Fitting a nanobody to hydroxymyristoyl-ACP dehydratase

A tryptophan sits on a strand of hydroxymyristoyl-ACP dehydratase from an unclassified Brevundimonas, with glutamates close by and its backbone open to hydrogen bonding. Our starting nanobody is modelled against this patch. All structures and binding verdicts here come from computation, not measurement.

Target: MKPALSVPLDHPALPGHFPGNPLVPGVMILDLLADDWRELSPDRPLRGIRKAKFQRMLAPGEKLSVEWAEIRDDKVSFRAFVGDEILATGQFALA

Starting nanobody: QVQLQESGGGLVQAGGSLRLSCAVSGSFVIFRYMGWYRQAPGKQREFVASILYSGSTDYRDSVKGRFTISRDNAKNTVYLQMNSLKPEDTAVYYCNAGTSPYSSSRRGYNYWGQGTQVTVSS

This is the structural model for those sequences.
Amino acid sequence: MKPALSVPLDHPALPGHFPGNPLVPGVMILDLLADDWRELSPDRPLRGIRKAKFQRMLAPGEKLSVEWAEIRDDKVSFRAFVGDEILATGQFALA
Amino acid sequence: QVQLQESGGGLVQAGGSLRLSCAVSGSFVIFRYMGWYRQAPGKQREFVASILYSGSTDYRDSVKGRFTISRDNAKNTVYLQMNSLKPEDTAVYYCNAGTSPYSSSRRGYNYWGQGTQVTVSS
């Protein structure tokens, strides 16, 4: 069982967002997802992000989970969640 | 709805071989792990083998060198090649698969098959 995906409360990129109530930027969420993919499928590297939609904000320390769809046409789609609530959907291109 | 269907069980003499298969249907998501558990009468279900999407494997010590797990990611199917079978391997074998690293997820990320009987006669 793998550890939960999260951004630590003291991450240096966080202080610039909503003072007193910091939130994880979308690009950091995508970096977490990309790291998860690289561990899951190291033989199919990412080329880049094709699309992303964020349906809620992520607080530092909140745990997220991700479902990866089966690879199609050298792309992989994802759905990221906090508990049962959707956080983000999108698609990466594969090399 | 996700369904796991085992096949390949049966009756075999000690020293023989069987190959179990488990096909996953009803989902288009990547299964992070797939594996096999077994349960003999009057005993608790025990881990046998697992394989990650990356191909990384793990085995119960008592089956190492005799059993080989593999998976076909394109077919969403996991296999267990069982060689040099012993009467103590007699059990119902259950396929197991999951989409999330967290067993406590409410989205049903951990699925089980109905089981297939393996009987090894002495």
């Amino acid at each position: 069982m793998k550890p939960a995906l999260s951004v630590p409360l003291d991450h240096p990129a966080l202080p610039g967002h909503f003072p007193g109530n910091p939130l994880v930027p979308g690009v950091m969420i995508l970096d977490l997802l990309a790291d998860d993919w690289r561990e899951l499928s190291p033989d199919r590297p990412l080329r880049g992000i094709r699309k992303a939609k964020f349906q809620r904000m992520l607080a530092p320390g909140e745990k997220l989970s991700v479902e990866w769809a089966e690879i199609r046409d050298d792309k992989v789609s994802f759905r990221a969640f906090v508990g049962d609530e959707i956080l983000a959907t999108g698609q990466f291109a594969l090399a | 709805q996700v369904q796991l269907q085992e096949s390949g069980g049966g009756l075999v003499q000690a020293g023989g071989s069987l190959r179990l298969s488990c096909a996953v249907s009803g989902s288009f998501v990547i299964f992070r792990y797939m594996g096999w558990y077994r349960q003999a009468p009057g005993k608790q279900r025990e881990f046998v083998a697992s394989i990650l999407y990356s191909g990384s494997t793990d085995y119960r010590d008592s089956v190492k060198g005799r059993f080989t797990i593999s998976r076909d990611n394109a077919k969403n199917t996991v296999y267990l090649q069982m060689n040099s079978l012993k009467p103590e391997d007699t059990a119902v074998y259950y396929c197991n698969a999951g989409t999330s690293p967290y067993s406590s997820s409410r989205r049903g990320y951990n699925y089980w098959g109905q089981g297939t009987q393996v009987t090894v006669s002495s």

Numbering runs sequentially along each chain, without an antibody scheme, and residues belong to the nanobody unless marked as the target's. Each variant is compared with the parent, the best design so far.

With Y53L/Y102R/S104A applied, predicted binding is greatly reduced. In the parent, Y53 in CDR2 rests on target L40 and S41, while Y102 in CDR3 lies against target P3, A4 and S65 and hydrogen bonds to the proline's backbone. S104 has no steady contact. The variant cannot be placed reliably, but losing two aromatic rings is a plausible cause.

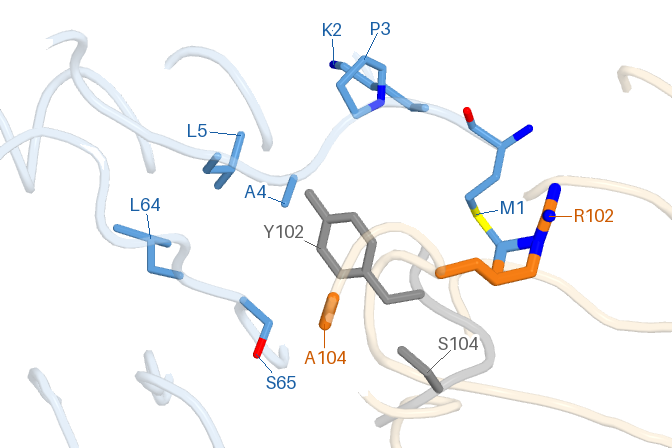
Y102R and S104A near target P3, A4 and S65, with old side chains gray, new ones orange and target residues blue. Each close-up shows one of several predicted models, with close polar atoms joined by dashes; the discussion ignores those that don't recur across predictions.

In the presence of R32N/Y53N/Y102W, modelled binding appears sharply diminished. Both tyrosines change again, along with R32 in CDR1, which forms a salt bridge with D36 on the target's helix. No dependable pose emerges, though short asparagines seem poor substitutes for side chains that reach this helix.

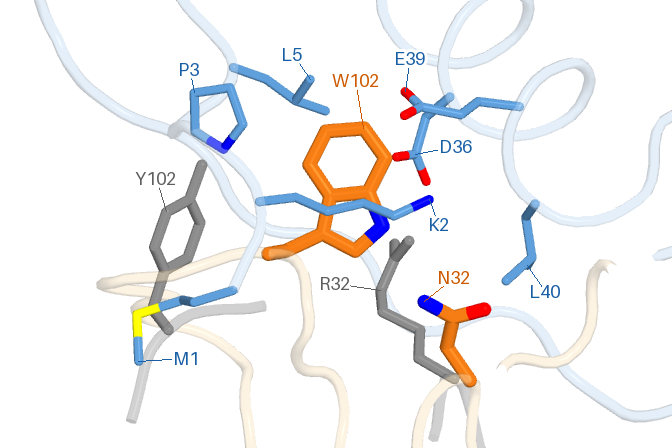
Y102W and R32N, laid onto the parent's pose, near target P3, D36 and L40.

S54F/S100T on the target: a large predicted impairment. S54 in CDR2 only grazes target E39, L40 and P42, and S100 in CDR3 brushes target S65. The phenyl ring may lack room, but the variant's placement is uncertain and the contacts do not settle it.

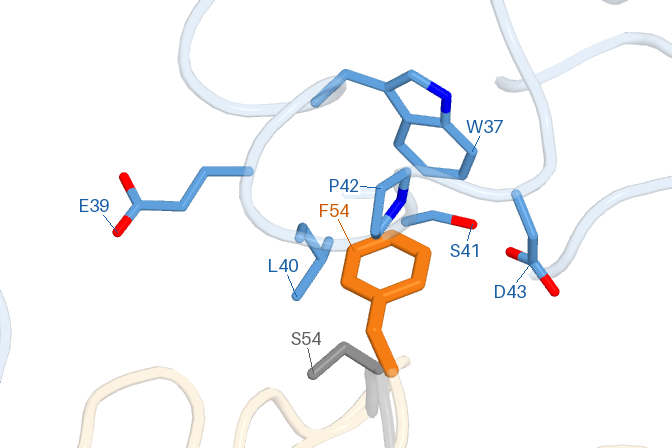
S54F, laid onto the parent's pose, beside target E39, L40 and P42.

Our model suggests that V29I/P101S enhances recognition of the target. In CDR1, the extra carbon of I29 turns a glancing touch into packing against target E67. In CDR3, S101 gives up proline's contact with target K2 and sits lightly by target D36 and V66. Serine also has a backbone NH, which proline lacks, so either mutation could help. Both are carried forward.

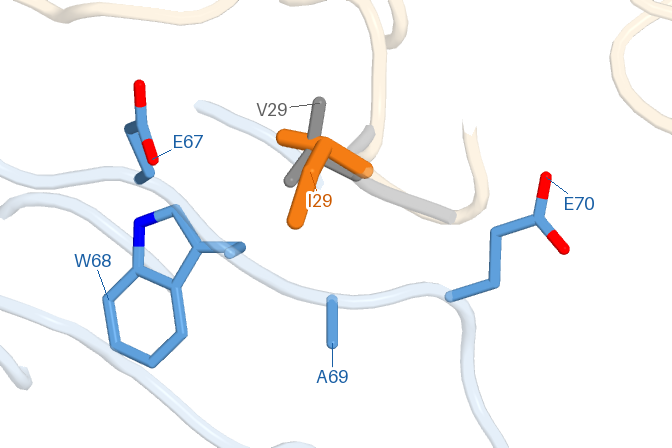
V29I alongside target E67, W68, A69 and E70.

With S100R/S104D/Y109G applied in CDR3, binding is predicted to improve. Where serine hardly reached the surface, R100 lies across target S65, E67 and F81, hydrogen bonds to target S65 and the G83 backbone, and pairs with target D84. A long, positive side chain suits this acidic patch and probably outweighs the lost packing of Y109 on target E67. Position 104 still has no steady partner. This becomes the parent, in which S101 hydrogen bonds to the backbone of target V66.

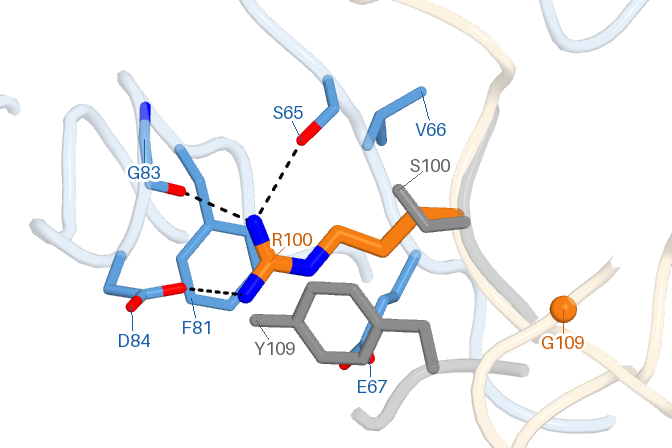
S100R and Y109G with target S65, E67, F81, G83 and D84.

In the presence of R100W/S101W, computed binding falls steeply. The arginine's network and the serine's bonds to target V66 vanish as the pose shifts, leaving W100 on target K2 and P3 and W101 on target M1. Contacts at the chain's tip seem a poor trade for polar bonds along the strand.

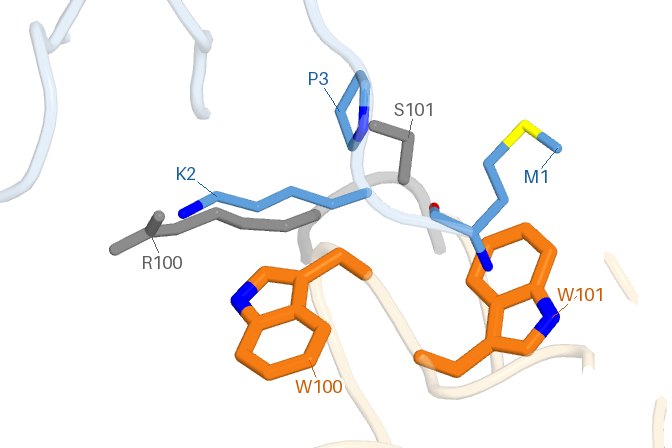
R100W and S101W by target M1, K2 and P3, with the parent laid onto the new pose.

T99K/S101P/S105I is a probable major impairment, by prediction. K99 in CDR3 still touches target E67 but loses threonine's hydrogen bond to it. P101 leans on target K2 and S65 without serine's bonds to target V66, and position 105 stays clear of the interface. The missing hydrogen bonds are the likely cost.

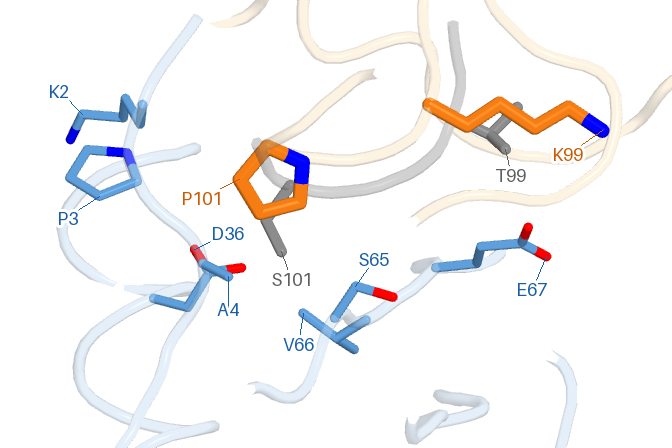
S101P and T99K near target K2, S65, V66 and E67.

Our model suggests that R100S/S105Y severely hinders recognition. Back as serine, position 100 merely skims target S65 and V66, and Y105 adds only a faint touch on target M1. This supports the idea that the arginine drove the earlier gain.

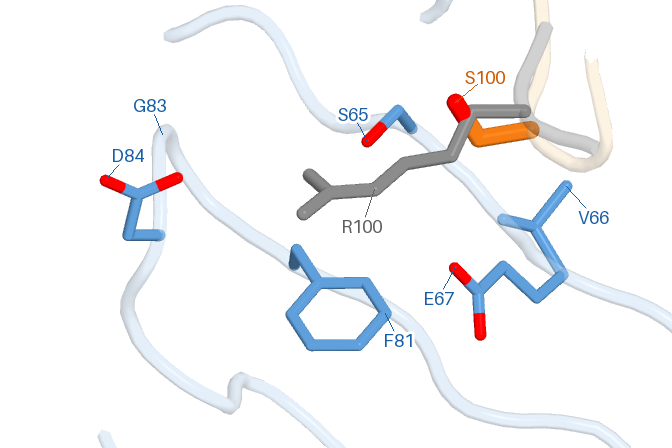
R100S facing target S65, E67, F81 and D84.

With F28R/I30M/R32D applied in CDR1, expected binding is far weaker. In the parent, F28 and I30 pair backbone to backbone with target E70 and W68, respectively, and I30 nestles against target W37 and W68. The variant has no trustworthy pose. One likely problem is that D32 would face target D36 with a like charge.

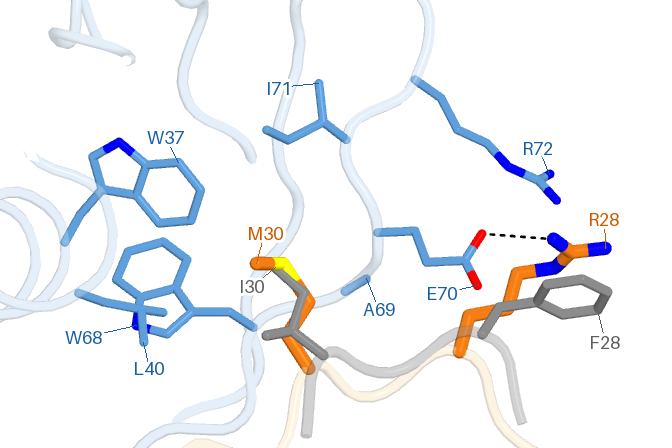
I30M and F28R near target W37, W68 and E70.

In the presence of T99R/R106Y, predicted binding appears much diminished. R99 trades threonine's hydrogen bond to target E67 for a salt bridge, and the pose shifts. Position 106 in CDR3 has no steady contact before or after. Arginine may be too long for position 99, despite its attractive charge.

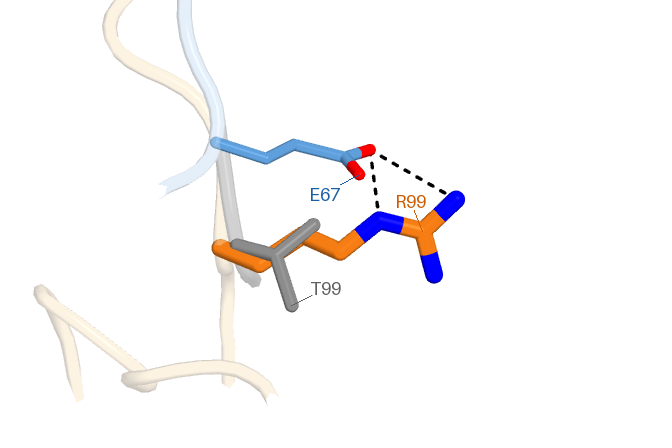
T99R beside target E67.

G98E/G108S on the target: a predicted improvement. In CDR3, S108 gains a hydrogen bond to target D84 where glycine had no steady contact, while position 98 remains off the interface. Elsewhere, F28 now packs against target E70 and Y102 against target A4. Replacing two glycines might also steady the loop. This variant becomes the parent.

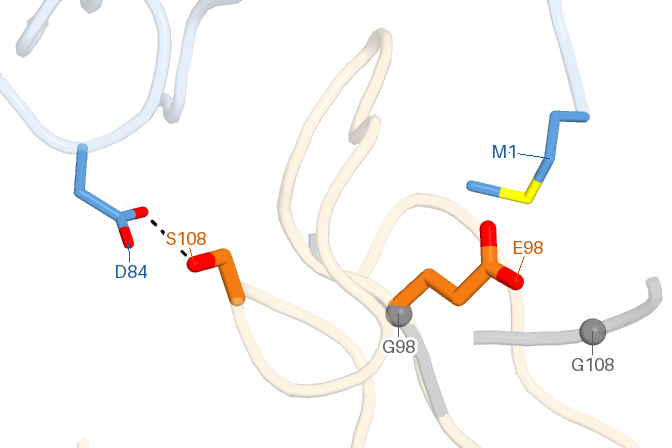
G108S and G98E with target M1 and D84, the earlier binder laid onto the new pose.

Our model suggests that T99Q/Y102W strongly hinders recognition. Q99 only brushes target V66 and E67, losing threonine's hydrogen bond and packing. W102 meets target A4 and K63 just as the parent's tyrosine does, so suspicion falls mainly on the glutamine.

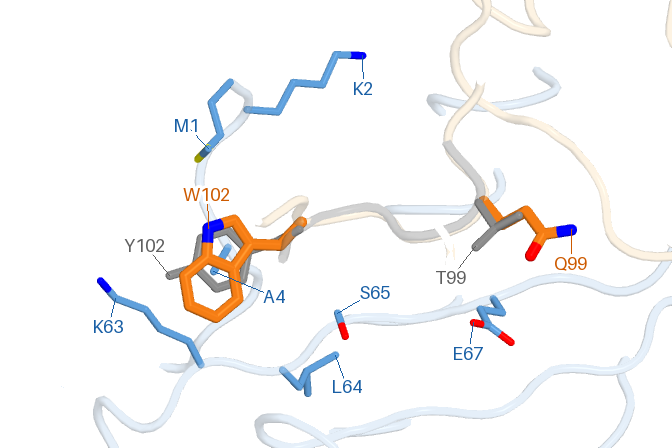
Y102W and T99Q near target A4, K63 and E67.

With Y53W/S54T/S101E applied, modelled binding is reduced. E101 rests on target K2 instead of bonding to target V66. W53 keeps target L40 but loses target S41, and T54 remains peripheral. The bond from framework N76 to target E70 and the salt bridge from R100 to target E67 also go, suggesting a looser fit along the strand despite a few new contacts.

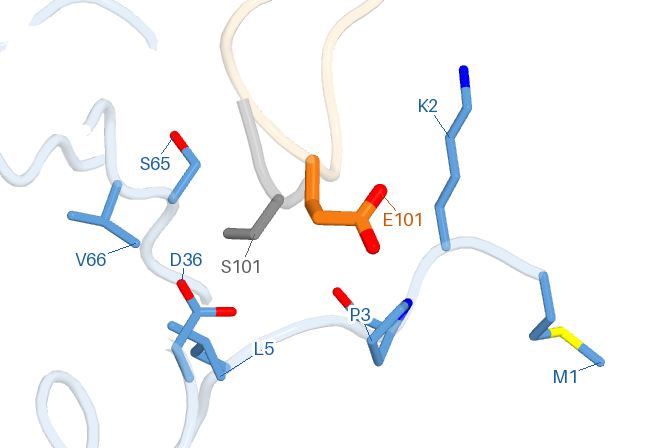
S101E near target K2, S65 and V66.

In the presence of I30V/L52M, computed binding appears diminished. V30 keeps the backbone bond to target W68 but, one carbon smaller, no longer reaches target W37 or E70. M52 in CDR2 loses only a faint touch on target K2. I29 and N76 lose their contacts too, so isoleucine's bulk may help seat the region.

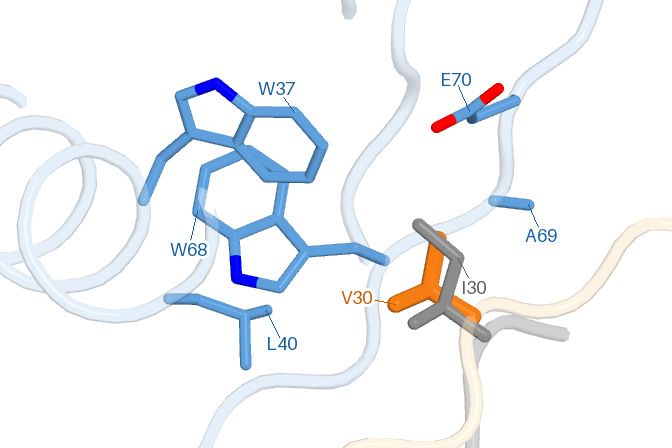
I30V against target W37, W68, A69 and E70.

T99R/S103F/D104S comes out as a large predicted impairment. R99 again swaps a hydrogen bond for a salt bridge with target E67, this time close to the like charge of target R79. Positions 103 and 104, previously free, now reach the target's N-terminus, F103 firmly and S104 lightly. That apparently cannot compensate, especially as I29 loses target E67 and S108 loses target D84.

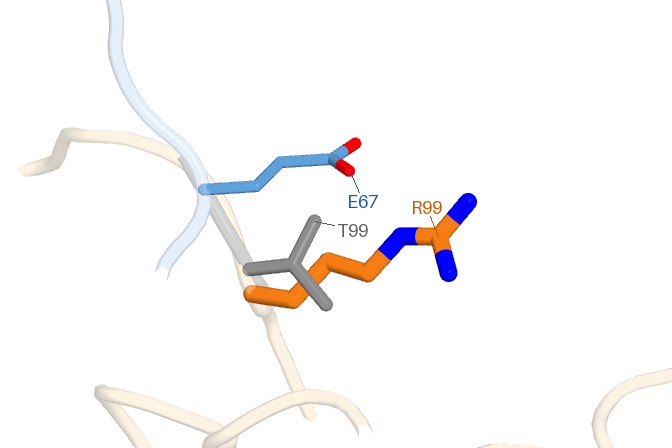
T99R next to target E67.

Our model suggests that F28Y/I29Y/G109W hinders recognition. Y29 spreads beyond target E67 to target W68, A69 and R79, hydrogen bonding to the last. However, Y28 retains only its backbone bond to target E70. W109 edges up to target D84, which loses its salt bridge with R100 and its bond with S108. Those losses plausibly outweigh the added surface.

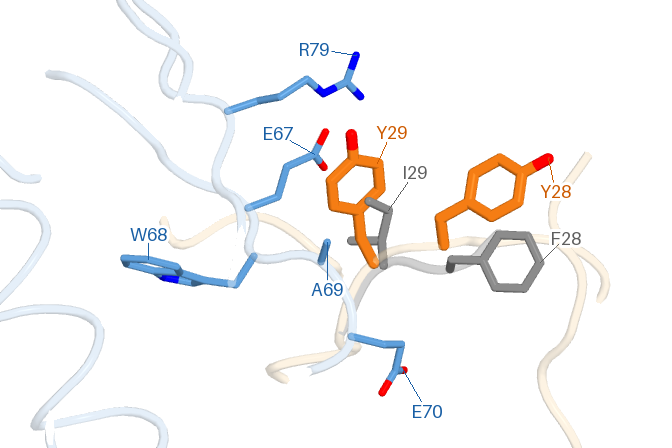
I29Y and F28Y with target E67, W68, E70 and R79.

With F28M/R32L applied, predicted binding drops sharply. L32 still touches target L40 but cannot pair with target D36, and M28 loses its hold on target E70. The nanobody shifts, with R100 now bridging to target D36 and E39, which hints that the original CDR1 residues help set its orientation.

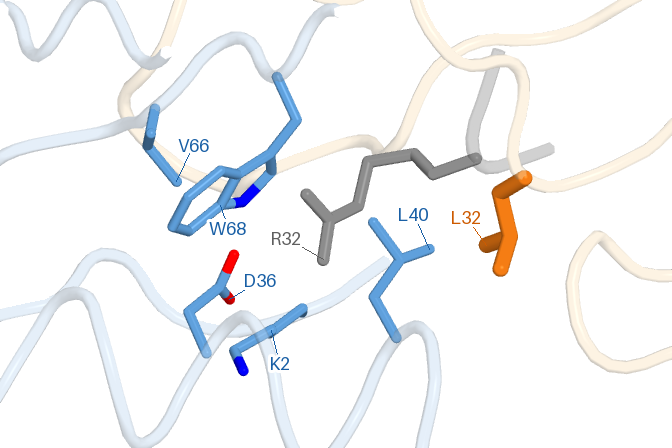
R32L near target K2, D36 and L40.

The best design overall carries V29I/G98E/S100R/P101S/S104D/G108S/Y109G. It is predicted to bind far better than the start, with moderate confidence in the interface.

Final nanobody: QVQLQESGGGLVQAGGSLRLSCAVSGSFIIFRYMGWYRQAPGKQREFVASILYSGSTDYRDSVKGRFTISRDNAKNTVYLQMNSLKPEDTAVYYCNAETRSYSDSRRSGNYWGQGTQVTVSS

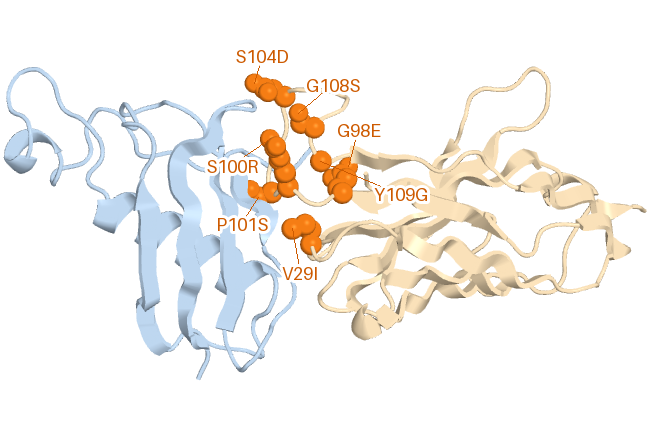
The final complex, with the target pale blue, the nanobody pale orange and side chains that differ from the start as orange spheres.

The predictions favor a binder that follows the target from S65 to E70, pairing with its backbone through F28, I30 and S101. Because mutations always came in groups, individual preferences are inferences. In CDR1, they point to isoleucine at 29 against target E67, isoleucine at 30 against the target's two tryptophans, and arginine at 32 for target D36. Tyrosines at 53 and 102 cover the flanks.

In CDR3, the predictions favor one long cation among small hydroxyl side chains: R100 between target E67 and D84, with T99 bonding to target E67, S101 to target V66 and S108 to target D84. They disfavor longer residues at 99, proline or bulk at 101, and removing the arginine at 32 or 100. Added aromatic surface does not appear to pay when it costs these polar bonds.